Designing a minibinder for an Actinomycetes S26 family signal peptidase

The surface this binder covers, on an S26 family signal peptidase from Actinomycetes, runs from a leucine-rich N-terminal helix across several strands to the C-terminal tail. Much of it is hydrophobic, with arginines scattered around the greasy patches.

Target sequence: MIRLLGDLLRRRLLLVTVEGTSMTPTYSPGDRLLVRRVAFETLRRGDAVVLRSPGPEFPGEPRYLVKRAAALPGDPVPAGVPAPDPVVPDGRLAVLGDNTGGSADSRHMGLLSSAAVVGVVLRRMT

The 63-residue minibinder has three helices, an aspartate-rich loop between the second and third, and a tail that pairs with target strands.

Starting sequence: MSLEEIARLYLKALIDSGVNKDYVLKFRRFFDKILSGDDDDDDDDDAEFFKSLVGVDDDIKVQ

Structure prediction before any mutation:
Amino acid sequence: MIRLLGDLLRRRLLLVTVEGTSMTPTYSPGDRLLVRRVAFETLRRGDAVVLRSPGPEFPGEPRYLVKRAAALPGDPVPAGVPAPDPVVPDGRLAVLGDNTGGSADSRHMGLLSSAAVVGVVLRRMT
Amino acid sequence: MSLEEIARLYLKALIDSGVNKDYVLKFRRFFDKILSGDDDDDDDDDAEFFKSLVGVDDDIKVQ
């Protein structure tokens, strides 16, 4: 019982390290974040989320991103985000970095697939 | 099952099994912050406790 519950708990959590500046001033390079693995349907607008990067085309491209979930299905597509429809469709989200001048996000990549979502940041850890 | 339900069941199992009280208190403190959503605490031991809870993690880097 204890071992089974411990294993279930461990499967729900990740520890990640911030390398980029796209979430400053909220998160800075070197910060460690506790991440809860979640189904997309549990996300709320404004969550900080970890996502798989859309297909790395070149060596050295990041595999994972941390961004703010700025718009979810049914929300208006945020200003500056290219999209074919003014409302975010099912299975998509718009993400923005908190660093308004220094983030490559949905303003550059468009709407991302809900399948890219890994989890939601629960807290910064020291 | 939600993370919160698993954490509460695990805490109960730890208490019932008679494991070290210091470990139980550290676990409870760690997960109370997660359950409450409080992020203002200056708790320096959380990352070390997390590593002890899960064993060893590979560093996952995010940009």

All structures here are computed rather than measured, as is every verdict on whether binding rises, falls or holds. Each trial makes replacements in the parent sequence, meaning the best binder so far.

1. How does the D58L and V62Y variant stack up against the parent sequence? Result: Behind it in predicted binding. Binder V62 nestles among target V16, V18, V50 and Y64 to V66, while D58 only grazes target L15. The variant cannot be placed reliably. Tyrosine may be too big for the valine's pocket, though neither replacement is tested alone.

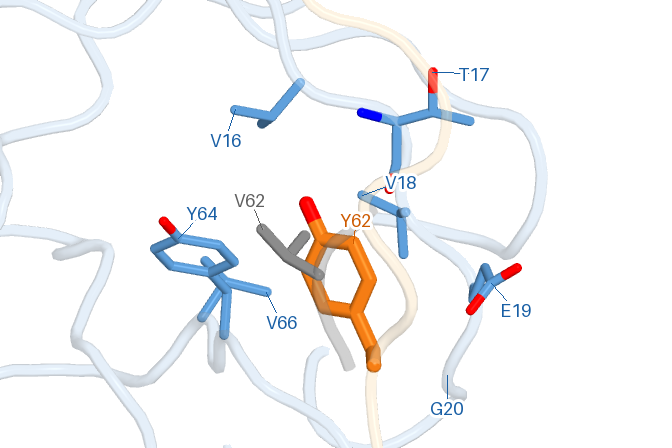
V62Y overlaid on the parent's pose near target V16, V18 and Y64, with the old side chain gray, the new one orange and target residues blue. Each close-up shows one of several predicted models, with close polar atoms joined by dashes; the text counts only contacts that most of the models share.

2. Are M1L and Q63N favourable or unfavourable for binding? Result: Neither; the prediction is neutral. Binder position 1 keeps its hydrogen bond to target R12, made through the backbone that leucine also supplies. N63 preserves backbone pairing with target Y64 and extends it to V66, without evident benefit.

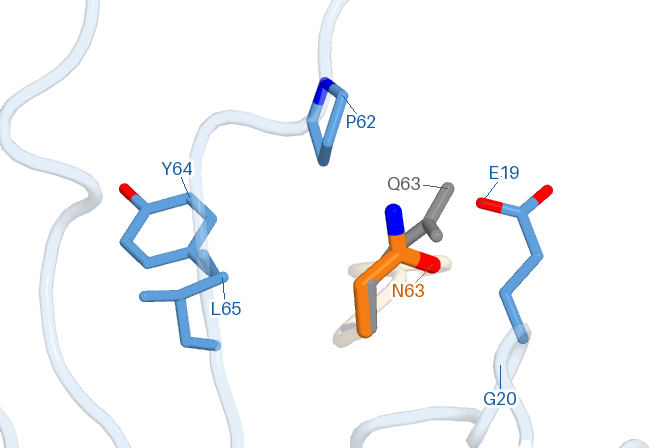
Q63N beside target P62, Y64 and L65.

3. If F31W and D40G were the only differences from the parent sequence, would binding stay the same? Result: No, it is predicted to increase greatly. In helix 2, F31 rests against target L9 and L13, whereas W31 finds no stable contact. G40 only brushes the target, but neighbouring D38 and D39 gain hydrogen bonds to target R123 and R124. Glycine's flexibility may let the loop settle there, although the replacements cannot be credited separately. Both carry forward.

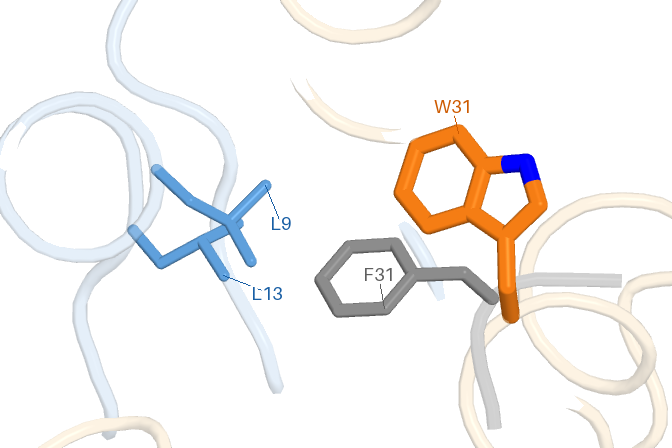
F31W with target L9 and L13.

4. How does the L9D and L14K variant compare with the parent sequence? Result: Far behind it in modelled binding. In helix 1, binder D9 still meets target L5, and K14 touches target I2 more than leucine does. Putting charges against these hydrophobic side chains probably costs hydration with little in return.

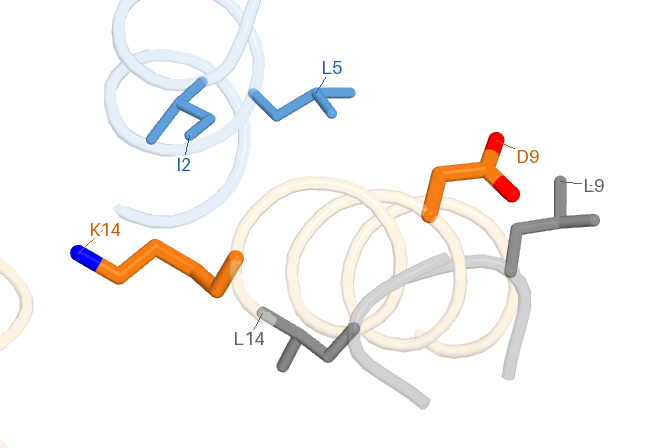
L9D and L14K with target I2 and L5.

5. Do D38F and D42S favour binding or work against it? Result: They are predicted to be unfavourable. In the acidic loop, F38 retains the backbone hydrogen bond to target R123. S42 bonds to the backbone of target R124 and M125 but gives up aspartate's salt bridge with R123, possibly a poor exchange.

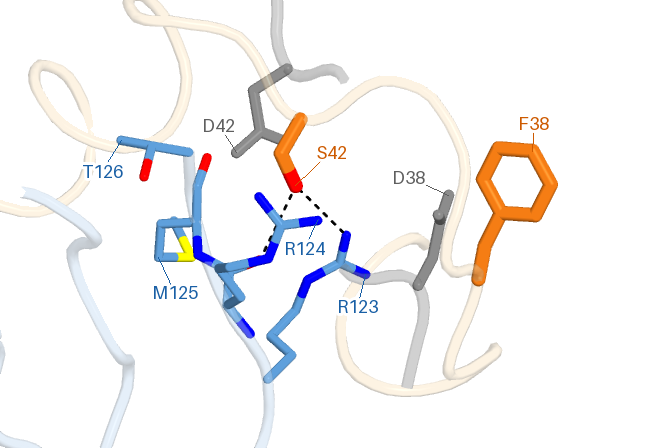
D38F and D42S along target R123 to T126.

6. With only D39E and Q63F changed, would binding hold steady? Result: No, the computed binding drops sharply. E39 adds a salt bridge to target R124, and F63 lies against target E19 and G20 while the bond to S22 disappears. Elsewhere, binder I34 leaves target L122. This mix of gains and losses does not explain so large a drop.

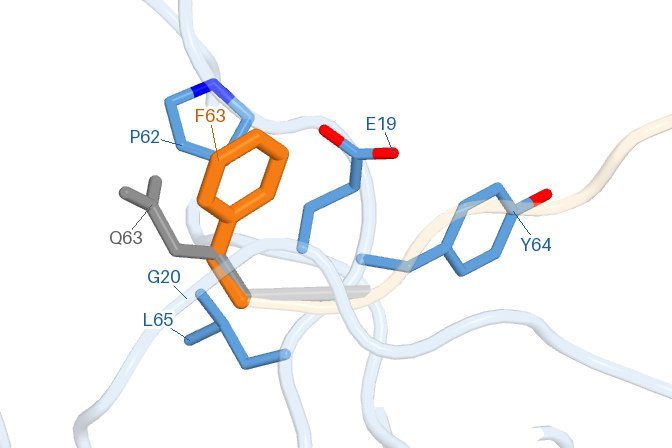
Q63F near target E19, G20 and P62.

7. Where do L53Q and Q63L place the design relative to the parent sequence? Result: Far behind, by prediction. In helix 3, L53 leans on target L9 and bonds through its backbone to R10, but Q53 merely skims R10. L63 keeps the tail's pairing with target Y64. Losing a hydrophobic partner for the target helix is a plausible cause.

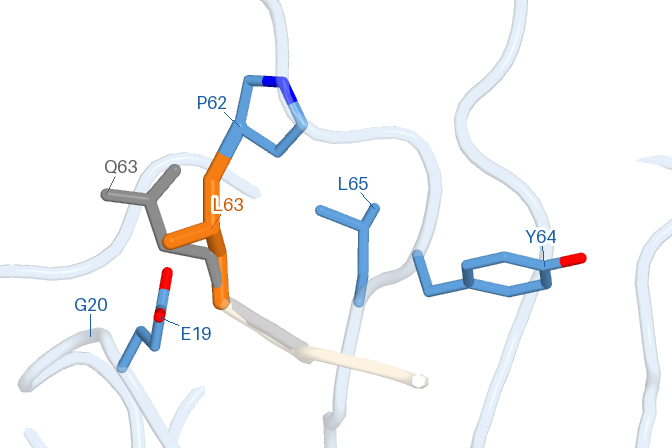
Q63L near target E19, P62 and Y64.

8. Is the combination of D41Y and K61I favourable or unfavourable? Result: Unfavourable for predicted binding. Y41 gives the loop a new contact with target M125, but I61 cannot keep lysine's salt bridge to target E19, and binder D42 loses its bridge to target R123. The added packing may not repay those charge pairs.

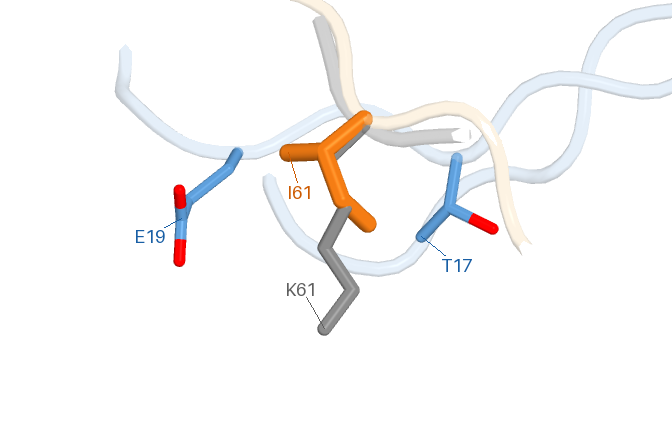
K61I beside target T17 and E19.

9. Would binding be unchanged with just K33E and D39L? Result: No, it is expected to fall steeply. In helix 2, E33 turns a like-charge encounter with target R123 into a salt bridge, which looks helpful. However, L39 loses aspartate's hydrogen bond to the backbone of target R124 and has no lasting contact. That loop attachment may matter more.

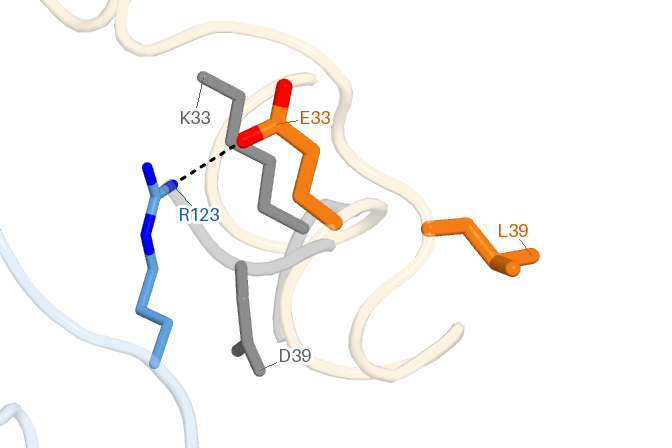
K33E and D39L near target R123, with the parent overlaid on the new pose.

10. How does the I60Y and V62N variant measure up to the parent sequence? Result: Far behind it in predicted binding. I60 covers target L14, V16 and Y64, while V62 fills the adjacent hydrophobic pocket. The variant has no trustworthy bound arrangement, perhaps because a bulky ring and a polar amide together unseat the tail.

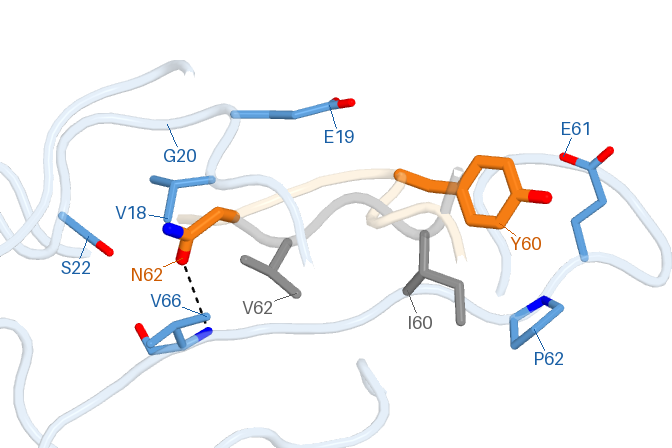
I60Y and V62N with target V18, E19 and V66.

11. Are M1L and I60P good or bad for binding? Result: Unfavourable, according to the prediction. L1 keeps the backbone bond to target R12. P60 still pairs with target T17 but loses L14 and V16, and binder V62 loses target V50 and L65. Since M1L is tolerated in trial 2, looser tail packing seems the likelier cause in this parent.

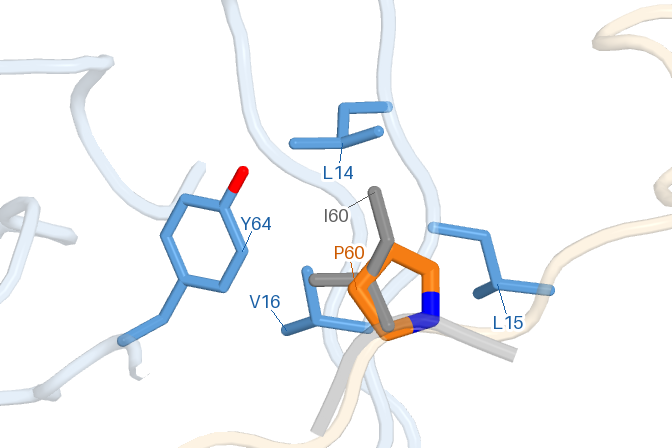
I60P with target L14, V16 and Y64.

12. If only L3T and E4K differed, would binding remain the same? Result: No, a large decrease is predicted. In helix 1, L3 sits among target L9, R12, L13 and R36, and E4 forms a salt bridge with R36. The variant's position is uncertain, but threonine offers less hydrophobic surface and lysine would presumably repel the arginine.

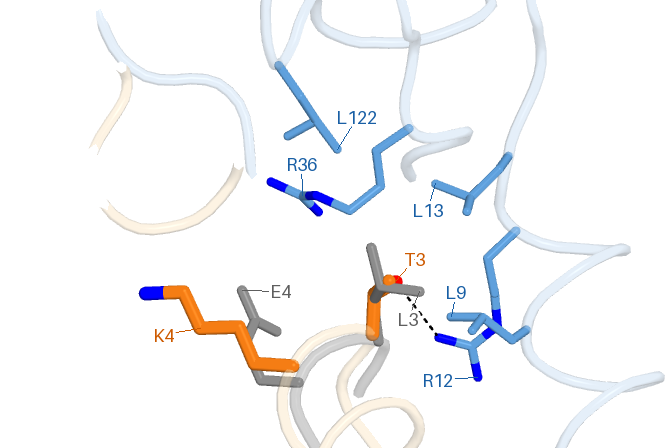
L3T and E4K with target R12, L13 and R36.

13. How does the A7V and V54T variant fare against the parent sequence? Result: Ahead of it in modelled binding. Binder position 7 only grazes target L9 either way. In helix 3, position 54 shifts from target L13, L14 and L34 to L9 and R10, and binder W31 now rests on target L9 and L13. The benefit may come from this wider repacking. Both replacements carry forward.

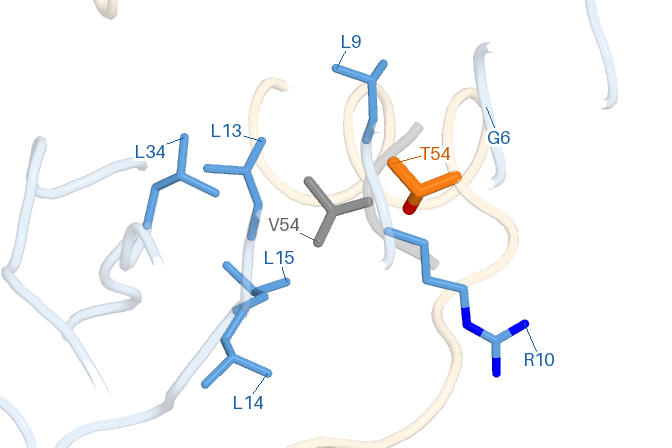
V54T among target L9, R10, L13 and L34.

14. Do D44N and A47S help or hinder binding? Result: They are predicted to be strongly unfavourable. D44 hardly reaches target T126 and A47 touches target R32, while both new residues hydrogen-bond to T126. Farther away, binder T54 leaves target L9 and Q63 loses its pairing with target V66. The local bonds may come at the expense of the overall fit.

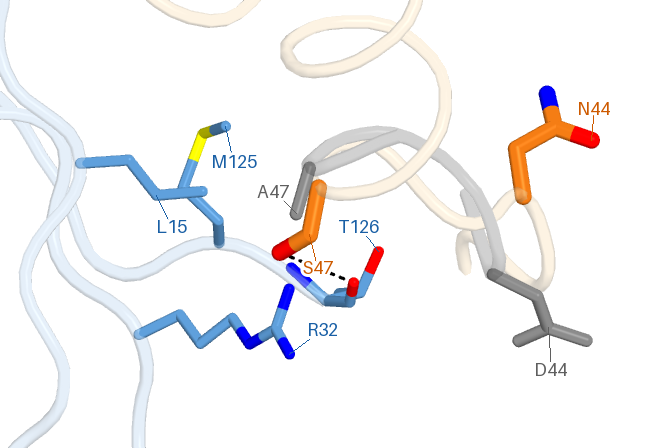
D44N and A47S near target R32, M125 and T126.

15. Would L11E and I60P leave binding as it is? Result: No, predicted binding increases. Binder position 11 has no persistent target contact before or after. P60 keeps target V16 and the backbone pairing with T17, while giving up L14 and Y64. These contacts do not explain the gain. Trial 11 has a different parent and partner replacement, so proline's effect may depend on context, or L11E may outweigh it. Both carry forward.

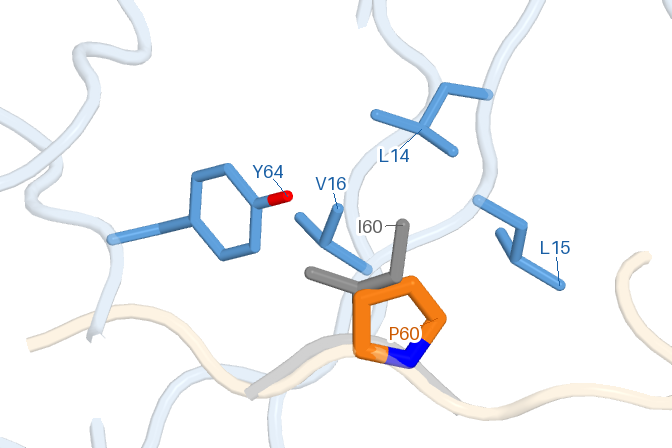
I60P alongside target L14, L15, V16 and Y64.

16. How does the A13L and V62F variant stack up against the parent sequence? Result: Far behind it in computed binding. Binder position 13 moves from target I2 to M1 and L5. F62 loses valine's contacts with target V18, V50 and V66, and the tail's hydrogen bonds to T17 disappear, suggesting that the ring fits the pocket poorly.

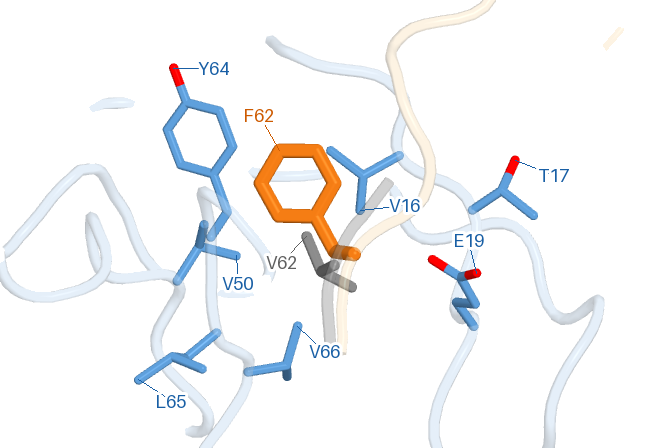
V62F with target V16, T17, V50 and Y64.

17. Are I34V and D59E favourable or unfavourable? Result: Neither; they look neutral in the prediction. Binder V34 stays on target L34, trading R123 for L122. The longer E59 keeps the hydrogen bond to target T17 and reaches R32 for a salt bridge. Binder V62 loses target V50, which may offset that gain.

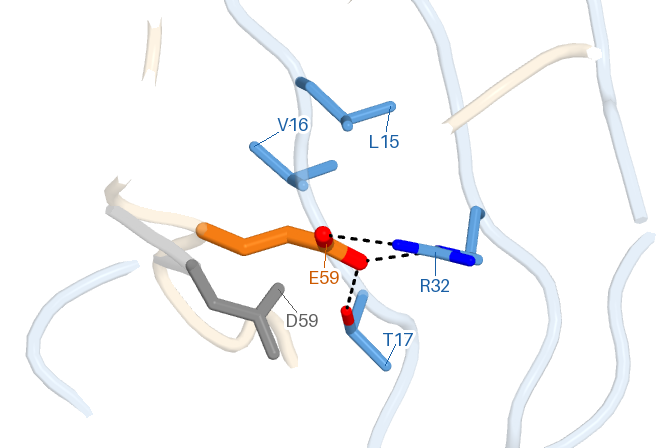
D59E near target L15, T17 and R32.

18. If T54N and V62I were the only replacements, would binding be preserved? Result: No, it is predicted to decrease greatly. T54 touches target L9 and V62 occupies its pocket, but the variant yields no dependable pose. Even one extra carbon may crowd the pocket, or asparagine may suit the leucine surface poorly.

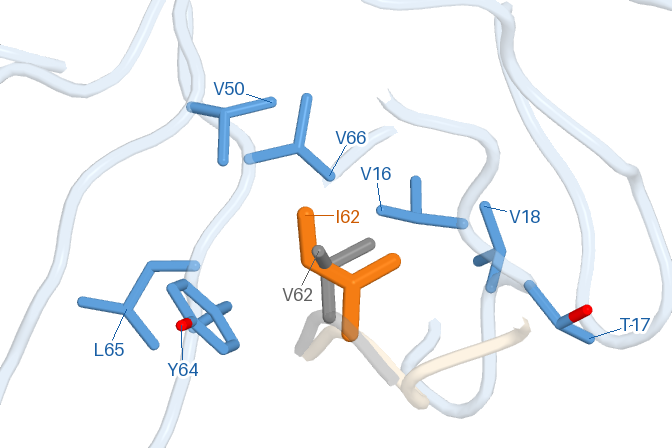
V62I with target V16, V18, V50 and V66.

19. Where does the D38V and D59E variant stand against the parent sequence? Result: Roughly level in predicted binding. V38 keeps the backbone bond to target R123, which needs no acidic side chain. E59 again bridges to target R32 while binder V62 loses target V50, echoing trial 17.

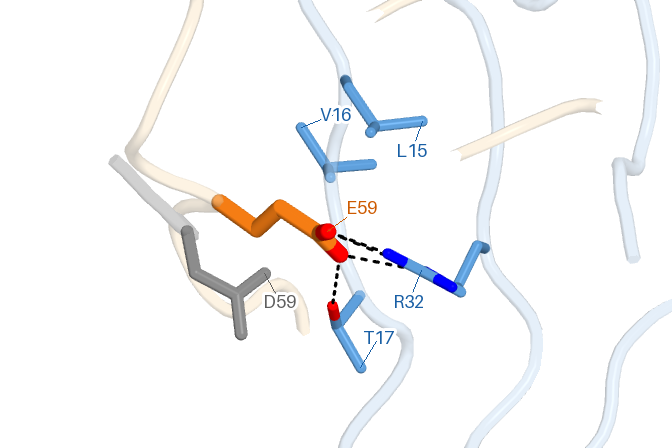
D59E alongside target L15, V16, T17 and R32.

The best design comes from trial 15 and carries A7V, L11E, F31W, D40G, V54T and I60P. It is predicted to bind far better than the start, with a confidently modelled interface.

Final sequence: MSLEEIVRLYEKALIDSGVNKDYVLKFRRFWDKILSGDDGDDDDDDAEFFKSLTGVDDDPKVQ

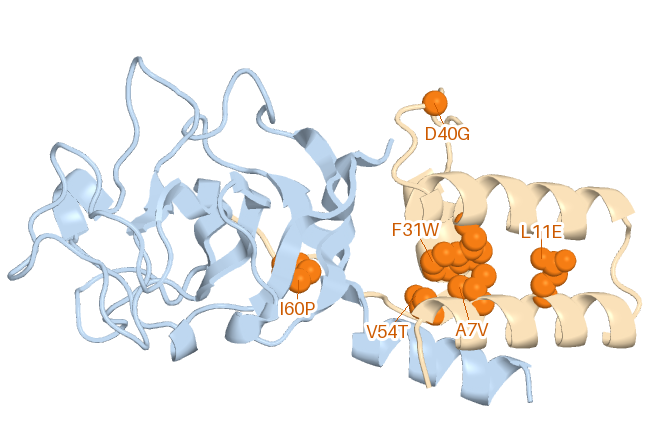
The final complex, with the target pale blue, the binder pale orange and side chains that differ from the start as orange spheres.

What does this target want? The predictions favour hydrophobic cover for its leucine-rich helix and nearby strands, supplied by binder L3, I6, L9, Y10, W31, I34 and F50, with threonine accepted at 54. Around that patch they favour complementary charges: binder E4 with target R36, D42 with target R123, and K61 with target E19. The acidic loop fares best with D39 retained and glycine at 40, a replacement tested only together with F31W.

In the binder's tail, the predictions favour backbone pairing with target T17, E19 and Y64, with valine at 62 filling the pocket. Every alternative tried there fares worse, though always alongside another replacement. Proline at 60 works in one context, and position 63 does better in variants with an amide than with a large hydrophobic side chain. Avoid placing charges against target I2 and L5, and do not assume that an extra salt bridge or hydrogen bond will improve predicted binding.